User: The target is a DUF4397 domain-containing protein from Bacteroidota, possibly just one domain of it: MKSVKASLFIGLMLFFFASCNKPDSGASEPYPKQVNITYRVSSTMTNSLGLITYDNETGGQSSVSNPALPYSKTITKTVDKYDIITLGYFVNPAQTVKLEIVVDNQVVKSQVYTVPNAAMSYTFQ

The starting design is a 94-residue minibinder: DDEEDDEEDDEEDEEELFERLEMIVDEISSIFYFLSDGFDDEESAYKIFVSLMRYTAKEAKELAKKNGASAEELQEMADYVEEKFFELRSKIQQ

In silico complex, binder last:
Amino acid sequence: MKSVKASLFIGLMLFFFASCNKPDSGASEPYPKQVNITYRVSSTMTNSLGLITYDNETGGQSSVSNPALPYSKTITKTVDKYDIITLGYFVNPAQTVKLEIVVDNQVVKSQVYTVPNAAMSYTFQ
Amino acid sequence: DDEEDDEEDDEEDEEELFERLEMIVDEISSIFYFLSDGFDDEESAYKIFVSLMRYTAKEAKELAKKNGASAEELQEMADYVEEKFFELRSKIQQ
């Protein structure tokens, strides 16, 4: 049981590492550093009734009720290594939603969802 | 107490860390499961779901940092938490 879980965890690591092989060739600056974070949410429908949640400048979570889509919010934040930021949504009706986290003009995480709600995180490396 | 002395046993520490993460996720998932039956609207359920997911990811981060985890390992733990919570949410919505 433990061995199977450890193997699954290791396999997940390798799979995600390959998936995260987007544009990171030696562009990291020393921490702590000030970055611009852009949260983007788009959908196949534009009259969404719902919610967007994201990590704000102070480490708390902010919510936006019934946002116009596509939604874009840029914050400036000083981040340390290993800080985690989260972006999520809720829509009704369910629709195809794309979430993106952009750090200093580089998309660091992007995912398309077809469920009524989802959230994703990015950890500063 | 001697956290810095046991880096040679990383494989065992990884297994122990993963088990502790699973326990945290299982505990929080159980709380969400009980709470989800009492929600009258899905937006309120989403807010609680996201708050619990964020809390779990932050706890996993702190635990992993104390055990010397890399940023890649922390991201994978956060992704694991997200995946488990999505699985639970999907089952409840059926």

How does it sit?

Expert: Its second and third helices lie across the target's strands. The second faces target residues including Leu51, Asp55, Ile84 and Phe90, and the third runs past Tyr82, Lys109 and Ser121. All structures and effects here come from computational prediction, and real binding may differ.

User: What's the verdict on mutating the binder's glutamate 82 to alanine?

Expert: Favorable: predicted binding is much stronger, making this the running best. Glu82 forms a salt bridge with target Lys109, touches Met120 and hydrogen-bonds to Ser121, whereas alanine only grazes Ala119. Those losses don't explain the gain.

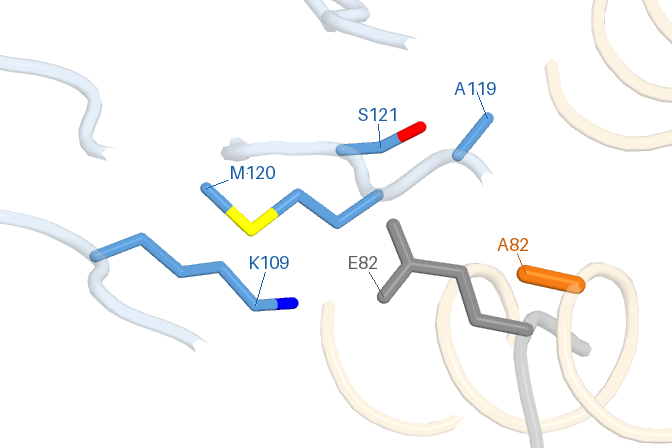
Glutamate 82 to alanine near Lys109 and Ser121, with the old side chain gray, the new one orange and target residues blue. Only one of the repeated predictions is pictured each time, with dashes for its possible hydrogen bonds; the text follows the consensus of the predictions, so the two can differ.

User: In what direction, if any, does valine 81 to lysine move binding?

Expert: Sharply downward, by prediction. Neither residue keeps contact with the target, but the binder shifts and its Lys61 leaves target Ile84. A long, charged side chain may disturb the binder's own packing.

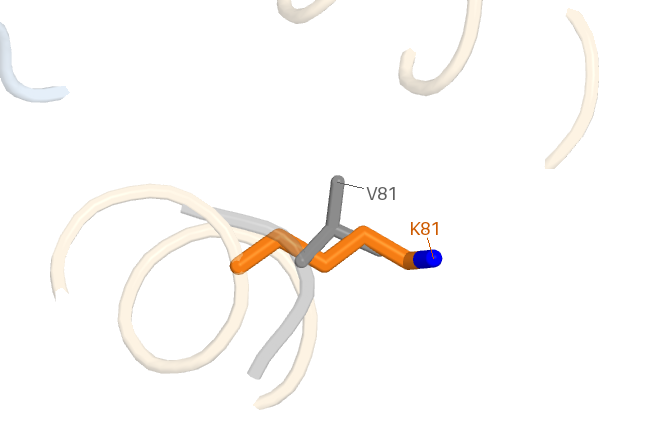
Valine 81 to lysine, with the old binder overlaid on the new pose and no target residue nearby.

User: Should I expect a boost from tyrosine 46 to phenylalanine plus methionine 53 to phenylalanine?

Expert: No, expect a decline. Without its hydroxyl, position 46 loses hydrogen bonds to target Thr53 and the Tyr89 backbone. Position 53 keeps target Ala119 and adds Thr86 and Ser121. This design can't separate the two effects.

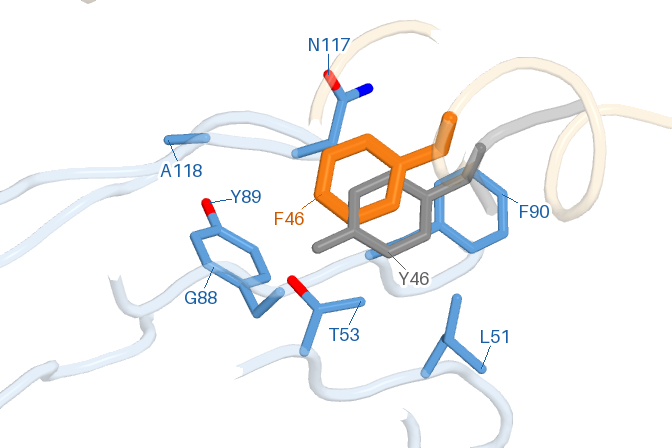
Tyrosine 46 to phenylalanine among target Leu51, Thr53, Tyr89 and Phe90.

User: How would you describe the impact of serine 70 to isoleucine?

Expert: Strongly negative, the model suggests. Ser70 sits in a loop, brushing target Tyr82, and with isoleucine the binder has no reliable placement. The turn into the third helix may need a small or polar residue.

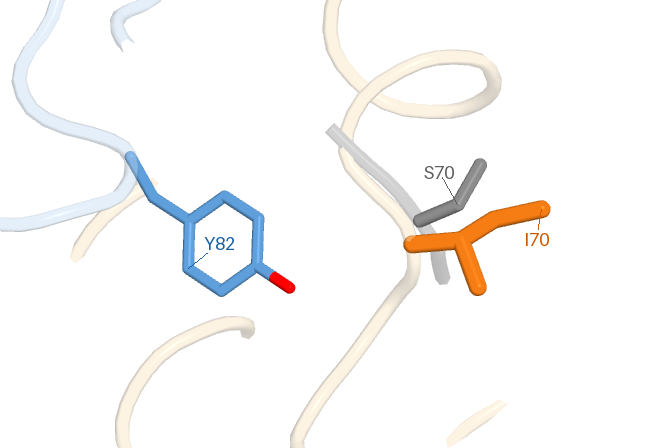
Serine 70 to isoleucine beside target Tyr82.

User: Imagine the running best with only glutamate 72 to leucine. How does affinity compare?

Expert: Predicted affinity is lower. Glu72, on the third helix, skims target Met13 and Gln125, while leucine skims only Gln125. A hydrophobic side chain probably finds little to bury against here.

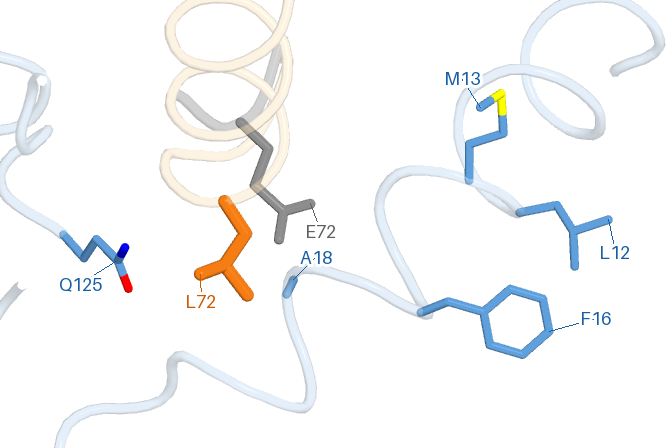
Glutamate 72 to leucine near target Met13 and Gln125.

User: Up, down or flat for tyrosine 46 to glutamate?

Expert: Far down, in the prediction. Tyr46 nestles among target Leu51, Thr53, Tyr89, Phe90 and Asn117, and with glutamate no dependable pose emerges. This largely nonpolar patch likely suits a ring much better than a charge.

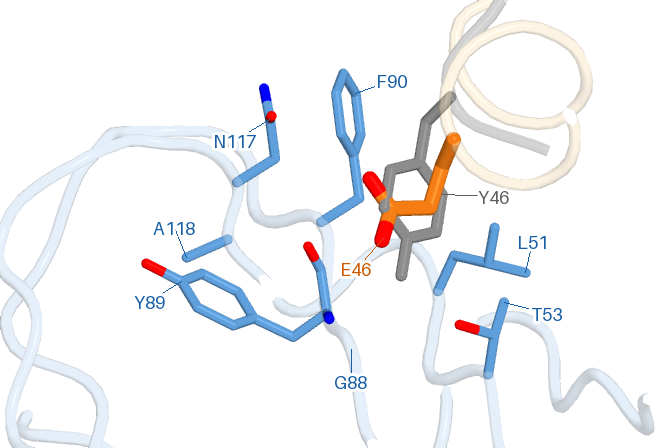
Tyrosine 46 to glutamate among target Leu51, Thr53, Tyr89 and Phe90.

User: What's the verdict on leucine 74 to proline?

Expert: Unfavorable: weaker predicted binding. Leu74 rests against target Tyr82, and proline loses that contact. Lacking a backbone amide hydrogen, it may also distort the third helix.

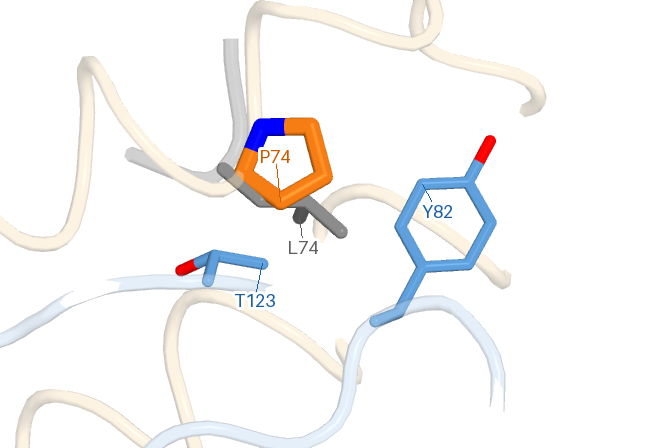
Leucine 74 to proline near target Tyr82 and Thr123.

User: Which way does glutamate 42 to leucine move binding?

Expert: Downward, as modelled. Both residues touch target Phe90, but the pose shifts, and binder Lys61 and Lys65 lose target Ile84 and Tyr82, respectively. Any hydrophobic gain seems outweighed farther along the second helix.

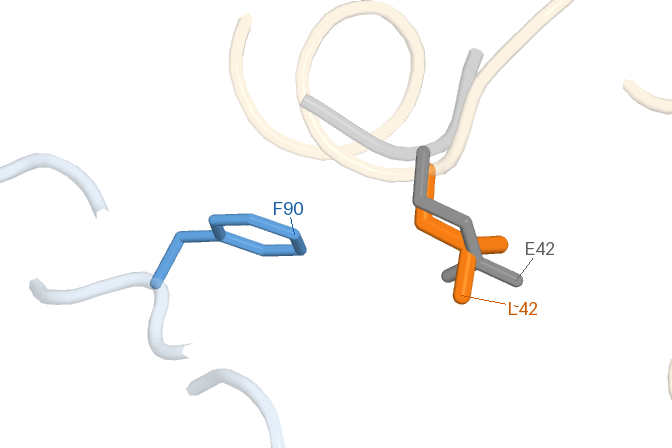
Glutamate 42 to leucine beside target Phe90.

User: Should aspartate 79 to leucine boost binding?

Expert: No, expect a steep decline. Asp79 forms a salt bridge with target Lys109, and with leucine the model can't place the binder with any certainty. That charge pair may matter especially with Ala82 unable to supply one.

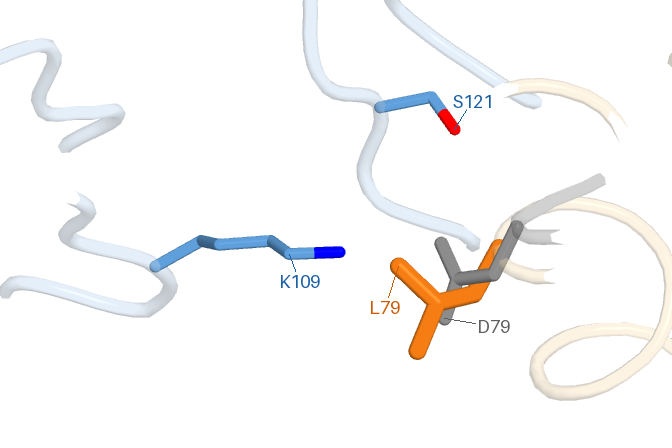
Aspartate 79 to leucine near target Lys109 and Ser121.

User: What's the impact of leucine 74 to valine?

Expert: Positive, the model suggests, so valine joins Ala82 in the running best. It keeps target Tyr82 and adds Thr123, while the backbones of binder Ala69 and Ala71 gain hydrogen bonds to target Tyr82 and Gln125, respectively. The shorter side chain may let this corner settle closer.

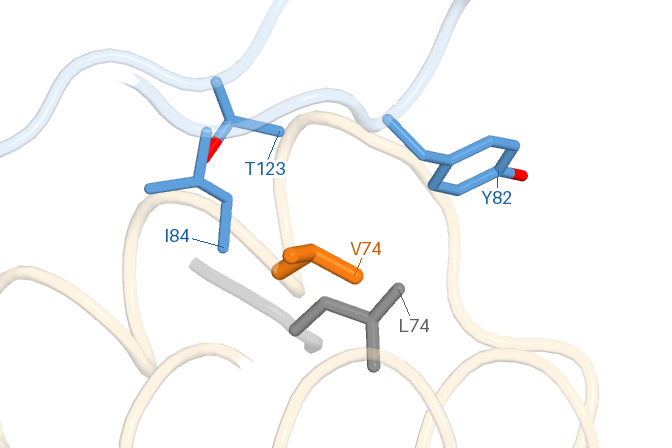
Leucine 74 to valine near target Tyr82, Ile84 and Thr123.

User: Imagine phenylalanine 18 to lysine together with leucine 63 to isoleucine. How does affinity compare?

Expert: Predicted affinity is comparable, so neither is kept. The first helix loses Phe18's contact with target Phe9, apparently a dispensable one, and position 63 stays clear of the target either way.

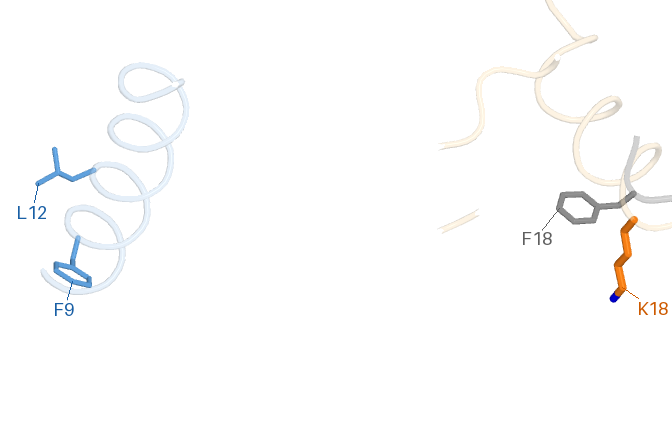
Phenylalanine 18 to lysine near target Phe9 and Leu12.

User: Up, down or flat for glutamate 12 to aspartate?

Expert: Flat, by prediction, and Glu12 stays. The mutation preserves the charge at a first-helix position where neither residue has a lasting target contact.

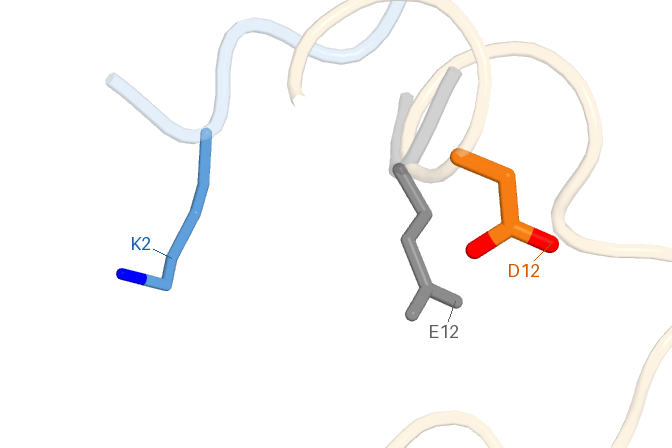
Glutamate 12 to aspartate near target Lys2.

User: What's the verdict on tyrosine 46 to phenylalanine alone?

Expert: Indifferent: no real change is predicted, so tyrosine remains. Phenylalanine gives up the hydrogen bonds to target Thr53 and Tyr89, but keeps the surrounding packing and adds Gly88. Given glutamate's result, the ring appears to matter more than the hydroxyl.

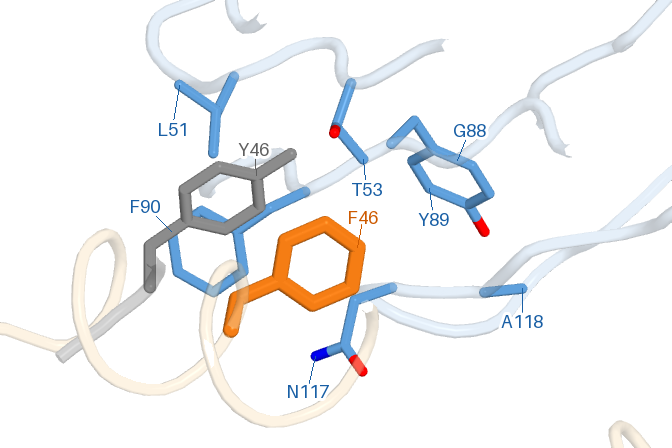
Tyrosine 46 to phenylalanine among target Thr53, Gly88, Tyr89 and Phe90.

User: In what direction does arginine 54 to tyrosine move binding?

Expert: Steeply downward, as computed. Tyrosine keeps the hydrogen bond to target Gly59's backbone, but loses arginine's salt bridge with Asp55 and its contact with Thr86. The pose shifts, separating binder Tyr46 from target Thr53. The positive charge probably helps hold the second helix in place.

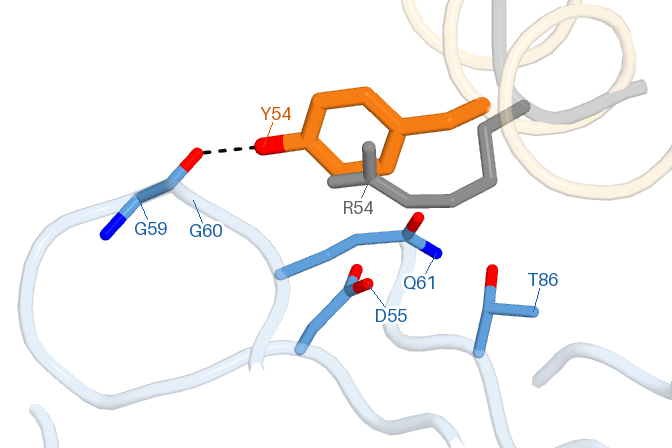
Arginine 54 to tyrosine near target Asp55, Gly59, Gln61 and Thr86.

User: Should I expect a boost from glutamate 43 to tyrosine with glutamine 75 to methionine?

Expert: No, expect a large drop. Position 43 trades its contact with target Leu51 for hydrogen bonds to Gly50 and Asn66. Met75 still touches target Thr123, but loses glutamine's hydrogen bonds to it and Ser121. The pose shifts too, and either mutation could be responsible.

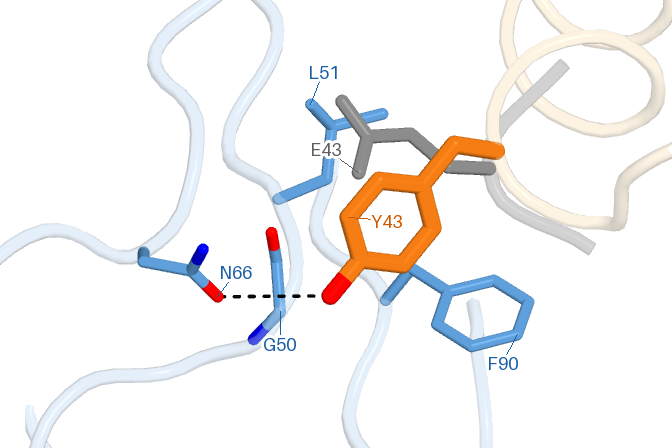
Glutamate 43 to tyrosine near target Gly50, Asn66 and Phe90, with the old binder overlaid on the new pose.

User: How would you describe the impact of alanine 82 to glutamate?

Expert: Positive in the prediction, giving a new running best that differs from the start only by Val74. Where alanine grazes target Ala119, glutamate restores the Lys109 salt bridge, the Met120 contact and a hydrogen bond to Ser121's backbone. The binder also shifts, pairing its Lys61 with target Asp83. Since removing this glutamate helps earlier, its value may depend on Val74 and the pose.

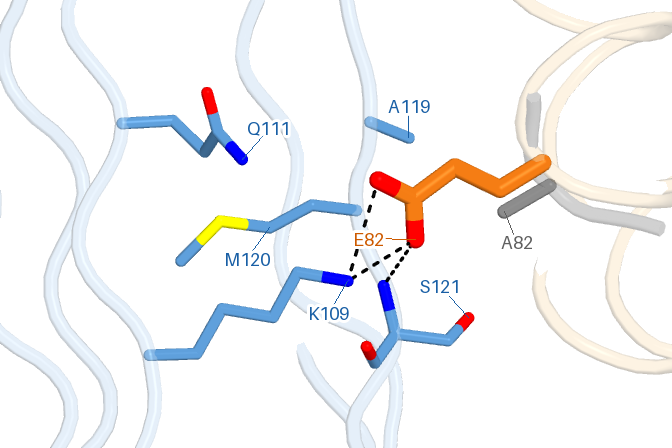
Alanine 82 to glutamate near target Lys109, Met120 and Ser121.

User: Imagine only alanine 57 to serine. How does affinity compare?

Expert: Predicted affinity is much lower. Both residues touch target Ile84, but the pose shifts. A hydroxyl may sit poorly against that hydrophobic side chain, though the contacts hardly explain so large a drop.

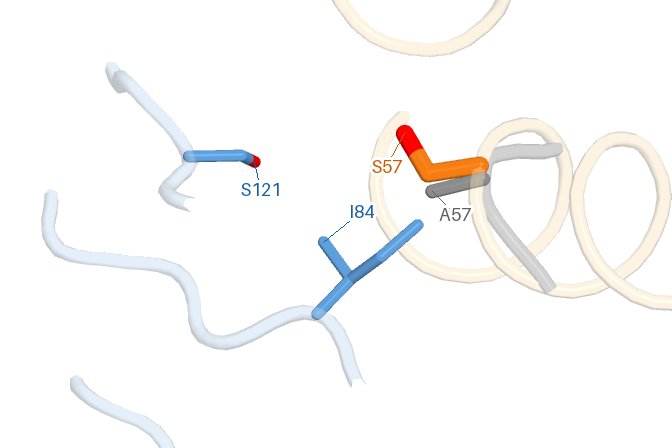
Alanine 57 to serine near target Ile84 and Ser121.

User: Up, down or flat for methionine 53 to phenylalanine with glycine 68 to asparagine?

Expert: Up, by prediction, and both are kept. Phe53 retains target Ala119 and Met120 and adds Thr86 and Ser121, while loop position 68 remains off the target. Binder Lys58 also gains a salt bridge with target Asp55. The ring may cover the strands better, but neither mutation is isolated, and Phe53 also appears in the earlier, less favorable pair with Phe46.

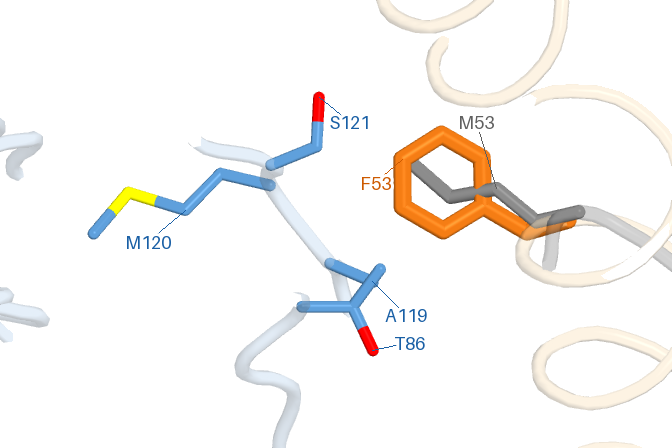
Methionine 53 to phenylalanine among target Thr86, Ala119, Met120 and Ser121.

User: Which design is best overall?

Expert: That last one, carrying Phe53, Asn68 and Val74. It has a confidently modelled interface and is predicted to bind far better than the start.

Its sequence is: DDEEDDEEDDEEDEEELFERLEMIVDEISSIFYFLSDGFDDEESAYKIFVSLFRYTAKEAKELAKKNNASAEEVQEMADYVEEKFFELRSKIQQ

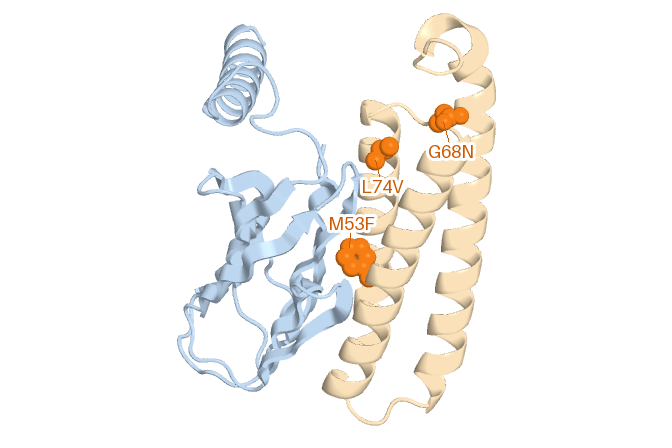
The final complex, with the target pale blue, the binder pale orange and side chains differing from the start as orange spheres.

User: So what does this target want from a binder?

Expert: On the binder's second helix, the predictions favor an aromatic ring at 46 against target Leu51, Tyr89 and Phe90, arginine at 54 opposite Asp55, and alanine at 57 against Ile84. Phenylalanine at 53 is promising, at least alongside Asn68.

On the third helix, they favor compact, hydrophobic valine at 74 against target Tyr82, and acidic residues toward Lys109: aspartate at 79 and, with Val74 present, glutamate at 82. The first helix appears to contribute little.

They disfavor glutamate at 46, tyrosine at 54, serine at 57, proline at 74, lysine at 81, and Tyr43 combined with Met75. They also argue against replacing the polar residues at 42, 70, 72 and 79 with bulky hydrophobic ones.